# Side-chain replacements in a minibinder against a Verrucomicrobiota protein

The target is the Verruc_Plancto-restricted protein from a Verrucomicrobiota bacterium.

Target sequence: MPDEKFTTAVENIIARDQRYHPDSYDFVQSALIYTQEKIKQTRGKIGHVSGQELLEGIKEYALNEFASMATMVFAEWGITRCEDFAEIVFNMVEEGMLSKTDQDSKEDFRKGFDFYEAFTKPFLPPSKR

Starting binder sequence: MSPEEREAIKKFAKFLRRKAKELSEEFLQTDDDDEEERRRLLKEFLRFYSELRKIRRKLRAAQ

Backbone model:
Amino acid sequence: MPDEKFTTAVENIIARDQRYHPDSYDFVQSALIYTQEKIKQTRGKIGHVSGQELLEGIKEYALNEFASMATMVFAEWGITRCEDFAEIVFNMVEEGMLSKTDQDSKEDFRKGFDFYEAFTKPFLPPSKR
Amino acid sequence: MSPEEREAIKKFAKFLRRKAKELSEEFLQTDDDDEEERRRLLKEFLRFYSELRKIRRKLRAAQ
């Protein structure tokens, strides 16, 4: 996708939904690409990425990119729960940046990982875990 | 984009990622109670990361 086209699409989303920082959309797109590549390496081919597979990919990718800062980065972007990733993904689908199947729903994200357990607890000293 | 421009952009992306990684390591060593220093590190991290994201999009678009 051309850079200008991506930027315009995000601007269209922000015009109607200001909950999430523009960089969060680029992050989620990159996390999806990461997830697709990991699935390809593990299974030998790319298939449909479920909401739960995307959430696991987001967790791994966020730890790779942000390490100990992940929770603070996400908070700055307006993201404090996995349901926020659902809102971002579905905004991107509505704008034509991503595709979904009829099986995909925001409910897939409701039972996602806990941010404290994923992004804070691993970086605490052993005495505070 | 020329091969020379692509290589220069890749080197700058590596520099930005290295700086962001150094800040995340510094953040880990910062006292939990030092909110001012932790916010400063976060702001610097996000400054480098935002530029890195722009560059990565540019590299993908040129393929």

All structures and binding changes described here are computational predictions, not experimental observations.

## 1. F45V+R60E

If F45V+R60E is made in the starting binder, the initial reference, predicted binding stays about the same. Binder Phe45 lies against target Phe66, Met69 and Val73, whereas the smaller valine keeps only Met69. Farther along helix 2, Arg60 rests on target Ile33, while glutamate merely grazes target Met1. The reference is unchanged.

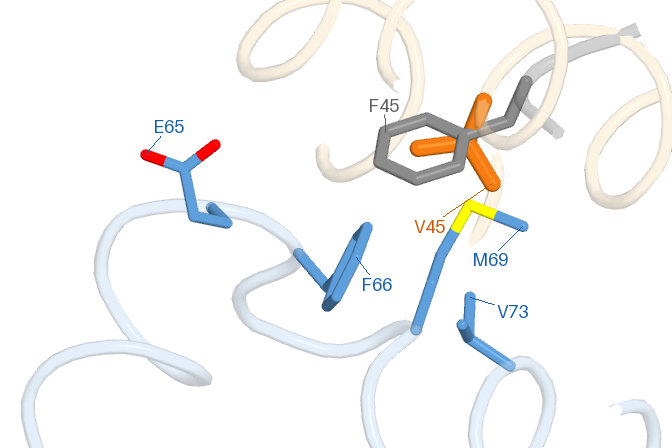
F45V near target Glu65, Phe66, Met69 and Val73, with the old side chain gray, the new one orange and target residues blue. The close-ups each come from a single predicted structure, whose polar contacts are dashed; the text follows the consensus of the predictions, so the two can differ.

## 2. R17K+F45V

The candidate evaluated is R17K+F45V, and it is predicted to bind about as tightly as the reference. On helix 1, lysine keeps the charge of Arg17 but loses its salt bridge to target Glu65. Val45 again retains only target Met69, suggesting that an aromatic ring is dispensable there. Neither replacement is kept.

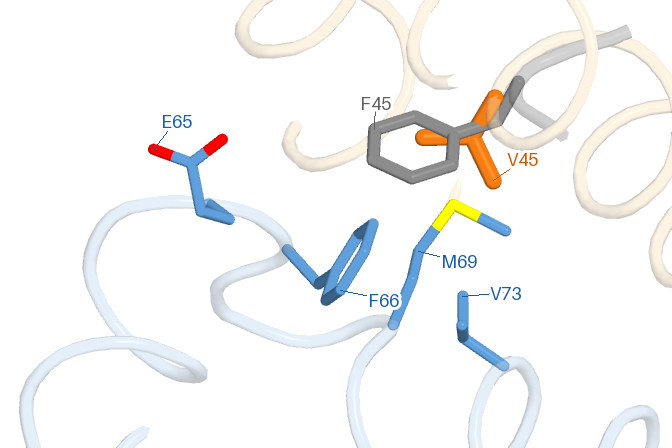
F45V with target Glu65, Phe66, Met69 and Val73.

## 3. L28M

For L28M, predicted affinity remains near that of the reference. Methionine at this helix 1 position meets target Ser68 and Phe123 just as leucine does. Similar size and hydrophobicity probably make the side chains interchangeable, and Leu28 stays.

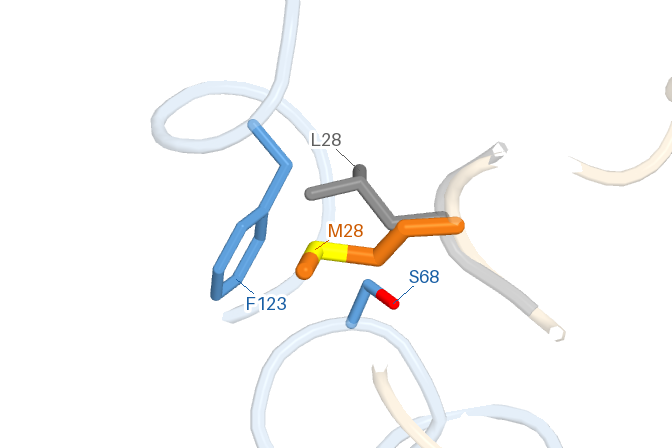
L28M beside target Ser68 and Phe123.

## 4. F27H+L28I

If F27H+L28I is introduced, predicted binding falls sharply. Phe27 on helix 1 covers target Ser68, Met69 and Met72, but histidine reaches only Met72. Ile28 holds target Phe123 and loses Ser68. A smaller, more polar ring beside a β-branched residue may cover this largely nonpolar surface poorly, although the effects cannot be separated.

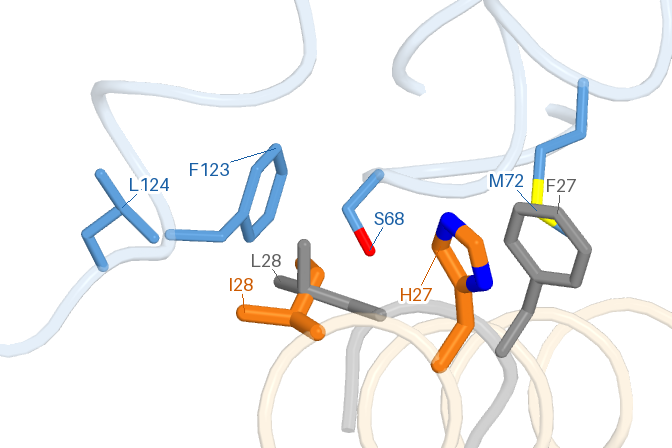
F27H+L28I, with the old binder superimposed on the new pose, near target Ser68, Met72, Phe123 and Leu124.

## 5. L41Y+S50A

Evaluation of L41Y+S50A gives a binder predicted to be tighter than the reference. On helix 2, Tyr41 only brushes target Met69, as leucine does, and Ala50 gives up the marginal contact of serine with target Asp23. These contacts do not explain the gain. Both replacements enter the new reference.

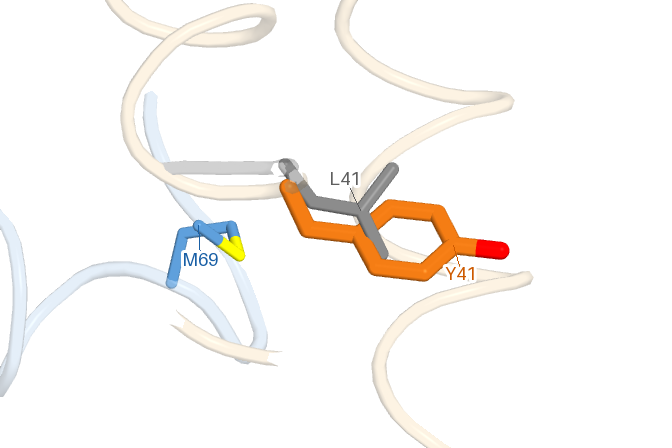
L41Y beside target Met69.

## 6. F27H

For F27H, predicted affinity is greatly diminished relative to the reference. Histidine still lies against target Met69 and Met72, and exchanges packing on Ser68 for a hydrogen bond. That bond may not repay the cost of burying a polar ring against methionines, which suit phenylalanine well.

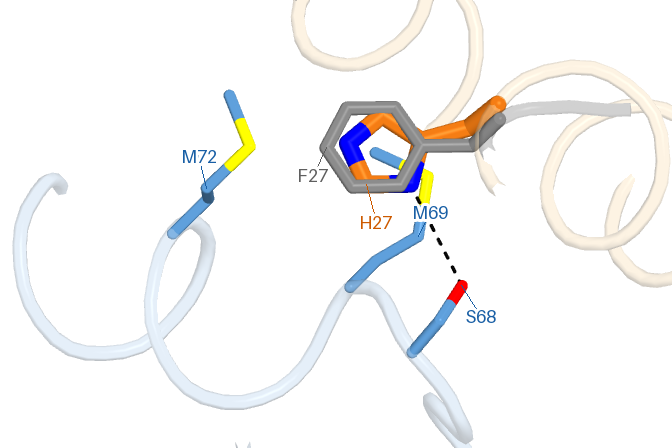
F27H with target Ser68, Met69 and Met72.

## 7. L28Q+F45T

If the binder receives L28Q+F45T, modelled binding goes down. Gln28 preserves the contacts with target Ser68 and Phe123 and adds a hydrogen bond to Ser68. Thr45 keeps target Phe66 and Met69 but loses Val73. Both replacements put polar groups against hydrophobic side chains, a plausible cost that cannot be assigned to either alone.

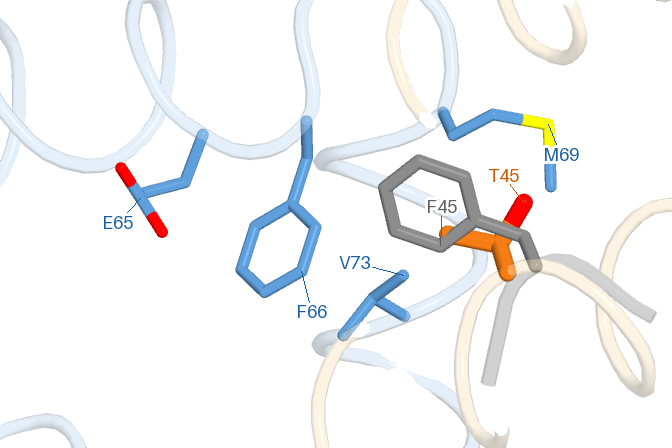
F45T near target Glu65, Phe66, Met69 and Val73.

## 8. S24V+Y49R

The candidate S24V+Y49R is expected to bind more loosely than the reference. On helix 1, Val24 meets target Met69, and the backbone hydrogen bond from Ser24 to target Ser68 disappears. On helix 2, Tyr49 sits against target Phe66 and Trp77; arginine leaves Trp77 and forms a salt bridge and hydrogen bond with Glu65. The new interactions apparently do not make up for those lost, and either replacement could be responsible.

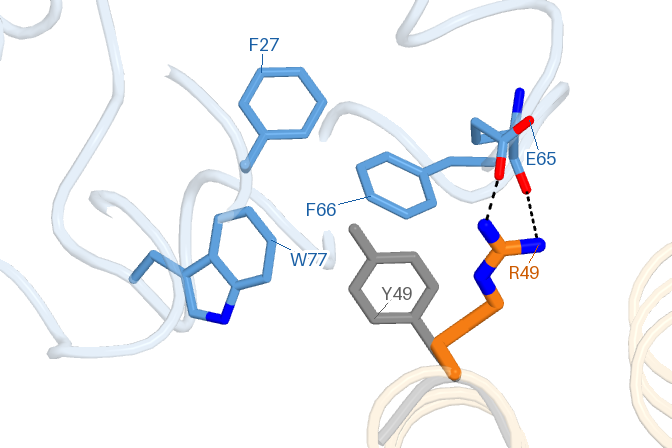
Y49R among target Phe27, Glu65, Phe66 and Trp77.

## 9. L28F+R53K

With L28F+R53K, computed affinity is far below that of the reference. Phe28 reaches target Leu124 in addition to Ser68 and Phe123. On helix 2, the salt bridge from Arg53 to target Asp26 gives way to one from lysine to Asp23. Binder Phe27 also loses target Ser68, so the larger ring may disturb its neighbor, but the lysine could contribute as well.

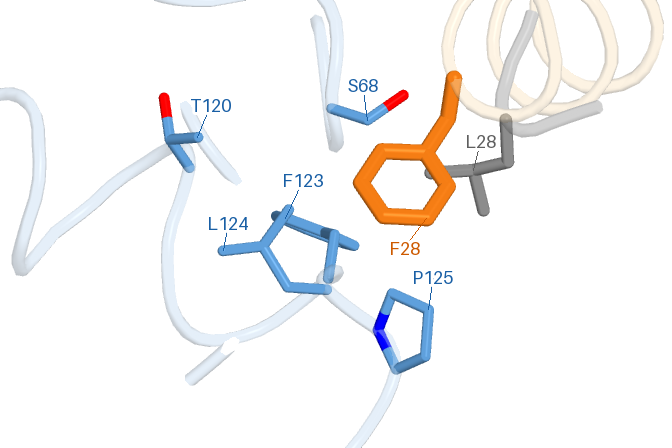
L28F with target Ser68, Thr120, Phe123, Leu124 and Pro125.

## 10. A20I+F45V

If A20I+F45V is made, predicted binding goes up. Ala20 on helix 1 has no persistent partner, whereas isoleucine just reaches target Glu65 and Phe66. Val45 holds target Phe66 and Met69 and releases Val73, while binder Ser24 gains a hydrogen bond to the Phe66 backbone. Adding bulk on one helix and removing it from the other may improve the fit around Phe66. The pair is carried forward, with neither replacement tested alone.

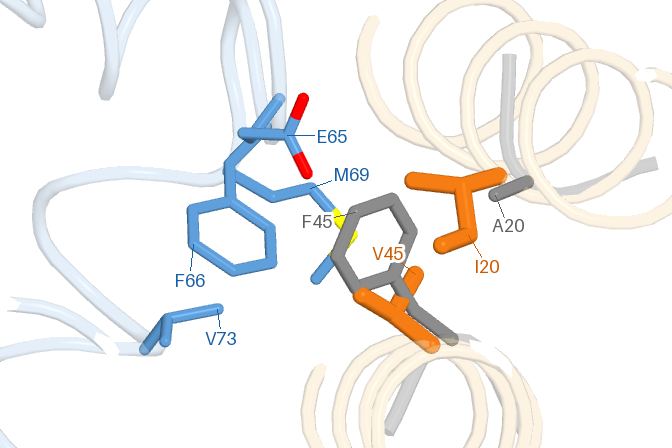
F45V and A20I near target Glu65, Phe66, Met69 and Val73.

## 11. Y49A+R56L

Evaluation of Y49A+R56L yields a binder predicted to be looser than the reference. Ala49 retains target Phe66 but no longer reaches Trp77. Leu56, also on helix 2, cannot reproduce the hydrogen bond to target Tyr61 or the salt bridge to Glu65 that arginine makes. Either loss may matter, and that of Trp77 recurs from candidate 8.

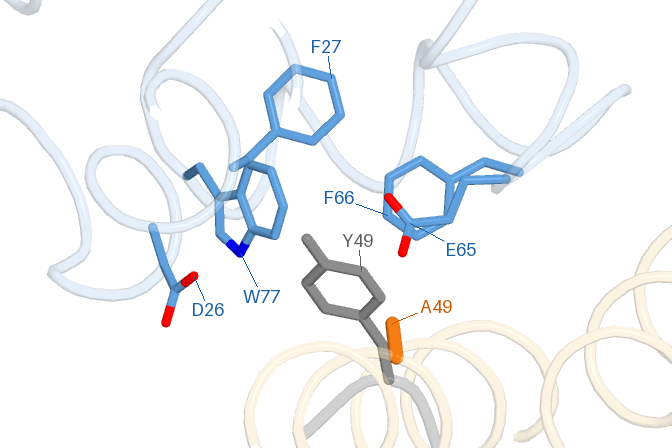
Y49A with target Asp26, Phe27, Glu65, Phe66 and Trp77.

## 12. F27H

For F27H in the current reference, predicted affinity is diminished, though less severely than in candidate 6. Both rings contact target Met69 and Met72, so the polarity of histidine is again a possible cause. A distant hydrogen bond between binder Arg60 and target Ser30 is also lost.

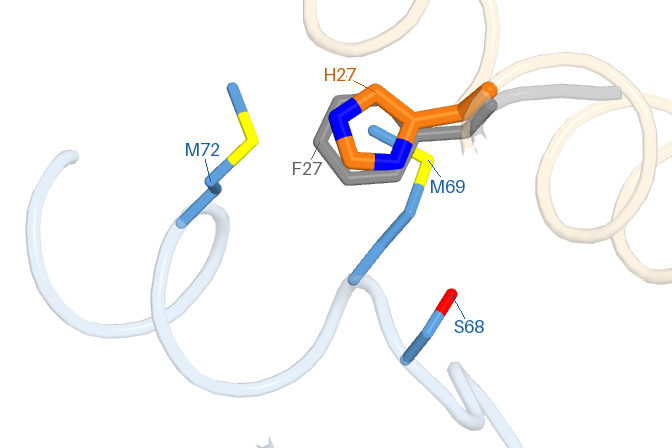
F27H beside target Ser68, Met69 and Met72.

## 13. R53A

If R53A is introduced, modelled binding strengthens. Arg53 lies along target Asp23 and Asp26 and forms a salt bridge with Asp23, whereas alanine simply rests on Asp26. New packing appears between binder Tyr49, Arg57 and Arg60 and target Phe27, Asp26 and Gln29, respectively. Removing the long side chain may let helix 2 settle more snugly, outweighing the lost charge pair. R53A joins the reference.

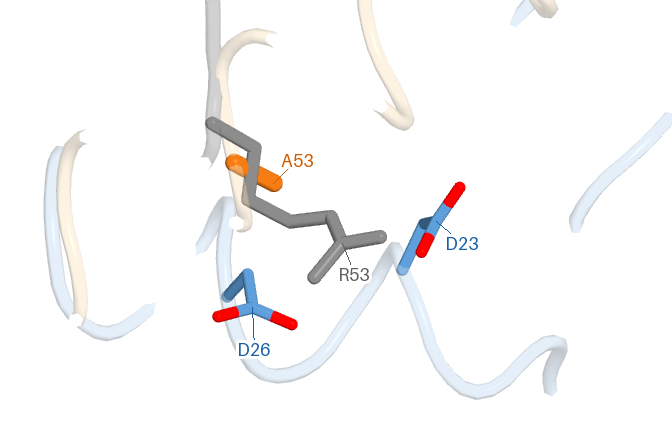
R53A near target Asp23 and Asp26.

## 14. F27H

Evaluated in the Ala53 background, F27H is predicted to bind about as tightly as the reference. Histidine keeps target Met69 and Met72, as in candidate 12, so its own contacts do not explain the new tolerance. The backgrounds differ only by R53A, suggesting that a better seated helix 2 reduces dependence on binder Phe27. The phenylalanine stays.

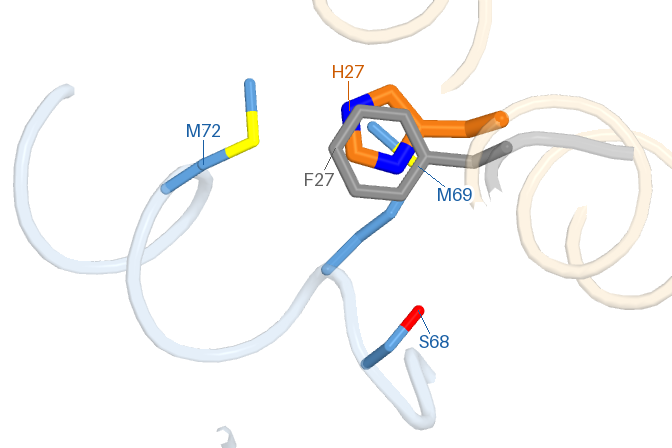
F27H near target Ser68, Met69 and Met72.

## 15. S24A

With S24A, predicted affinity is essentially retained. The hydrogen bond from Ser24 to the backbone of target Phe66 disappears, but alanine bonds through its own backbone to target Ser68. The hydroxyl therefore seems unnecessary here. The reference is unchanged.

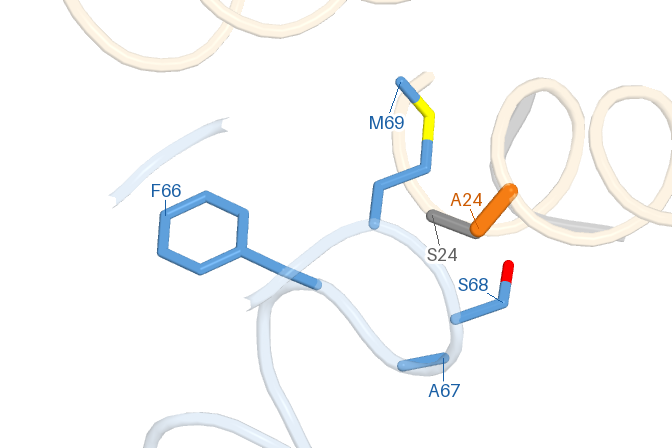
S24A with target Phe66, Ala67, Ser68 and Met69.

## 16. F27H+R60L

If F27H+R60L is made, predicted binding declines. His27 maintains contact with target Met69 and Met72. Leu60 keeps target Ile33 but loses Gln29 and the salt bridge to Asp26. Because F27H alone is neutral in this reference, the decline points to R60L, perhaps because leucine is too short and nonpolar for this polar patch. Candidate 1 tolerates glutamate here, but in a background where Arg60 engages only Ile33.

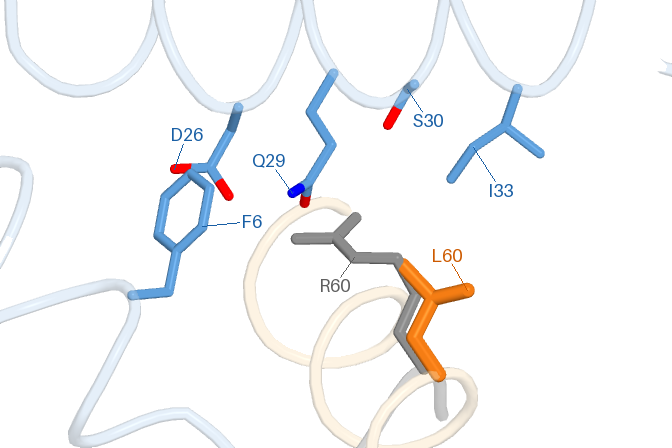
R60L among target Phe6, Asp26, Gln29, Ser30 and Ile33.

## 17. L42F

The candidate L42F is predicted to be a much looser binder than the reference. Leu42 on helix 2 fits against target Met72 and Val73, and phenylalanine extends to Met69 and Glu76 as well. Binder Leu46 meanwhile shifts from target Trp77 to Val73. Despite its broader reach, the rigid ring probably crowds the site and disrupts adjacent packing.

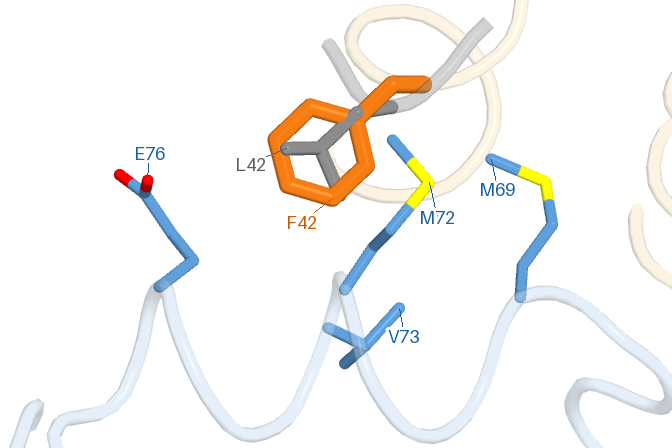
L42F with target Met69, Met72, Val73 and Glu76.

## 18. S24A+A50S

For S24A+A50S, computed affinity stays close to that of the reference. Ala24 again exchanges the hydrogen bond to target Phe66 for a backbone bond to Ser68. The restored Ser50 bonds to target Asp23, while binder Arg60 loses its salt bridge to target Asp26. These changes may offset one another or each be minor, and neither replacement is kept.

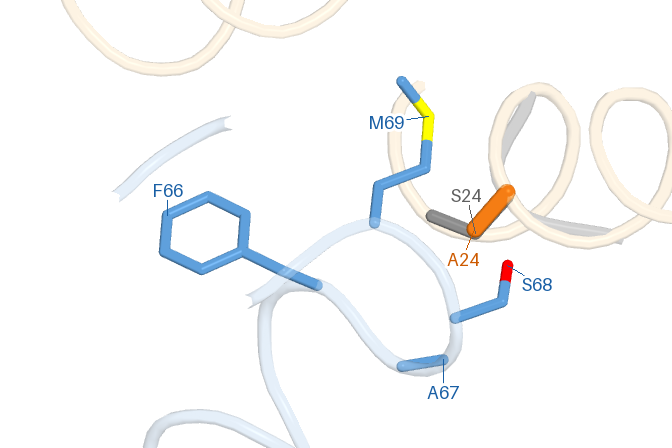
S24A beside target Phe66, Ala67, Ser68 and Met69.

## 19. E7A+F27H

If the binder receives E7A+F27H, predicted binding holds roughly steady. Position 7 on helix 1 makes no lasting contact as either glutamate or alanine, and His27 still meets target Met69 and Met72. The result matches candidate 14, suggesting that E7A adds little. The reference stands.

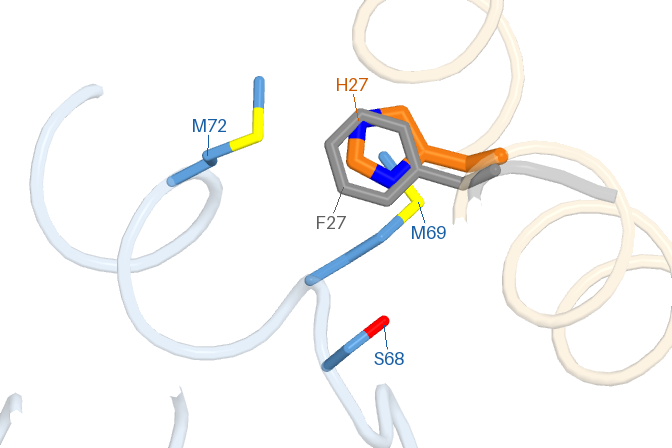
F27H against target Ser68, Met69 and Met72.

## Final design and target preferences

The best design is candidate 13, which carries A20I+L41Y+F45V+S50A+R53A. It is predicted to bind far better than the starting binder, and its interface is modelled with confidence.

Final binder sequence: MSPEEREAIKKFAKFLRRKIKELSEEFLQTDDDDEEERRRYLKEVLRFYAELAKIRRKLRAAQ

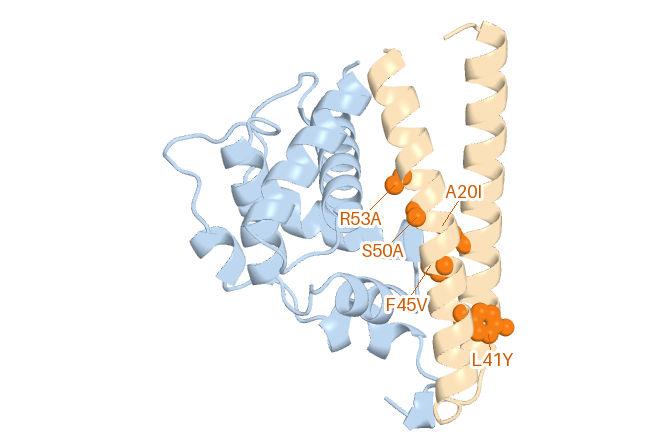
The final complex, with the target pale blue, the binder pale orange and side chains that differ from the start as orange spheres.

The predictions favor closely fitted hydrophobic side chains over target Phe66, Met69, Met72, Val73 and Trp77. Binder Phe27, Leu42, Val45, Leu46 and Tyr49 cover this surface, and leucine or methionine at position 28 reaches target Phe123. Ile20 is favored together with Val45, and Tyr41 together with Ala50.

Around the target's acidic residues, the favored design pairs binder Arg17 and Arg56 with Glu65, Arg57 with Asp3 and Asp26, and Arg60 with Asp26, although lysine is tolerated at position 17 of the starting binder. Position 53 does better with a small alanine than with arginine, despite facing aspartates.

The predictions argue against phenylalanine at binder position 42 and probably leucine at 60, and against histidine at 27 unless Ala53 is present. Paired replacements also caution, less conclusively, against removing the ring at 49, making 28 and 45 polar, or enlarging 28. Overall, they appear to reward fit more than added contacts or salt bridges.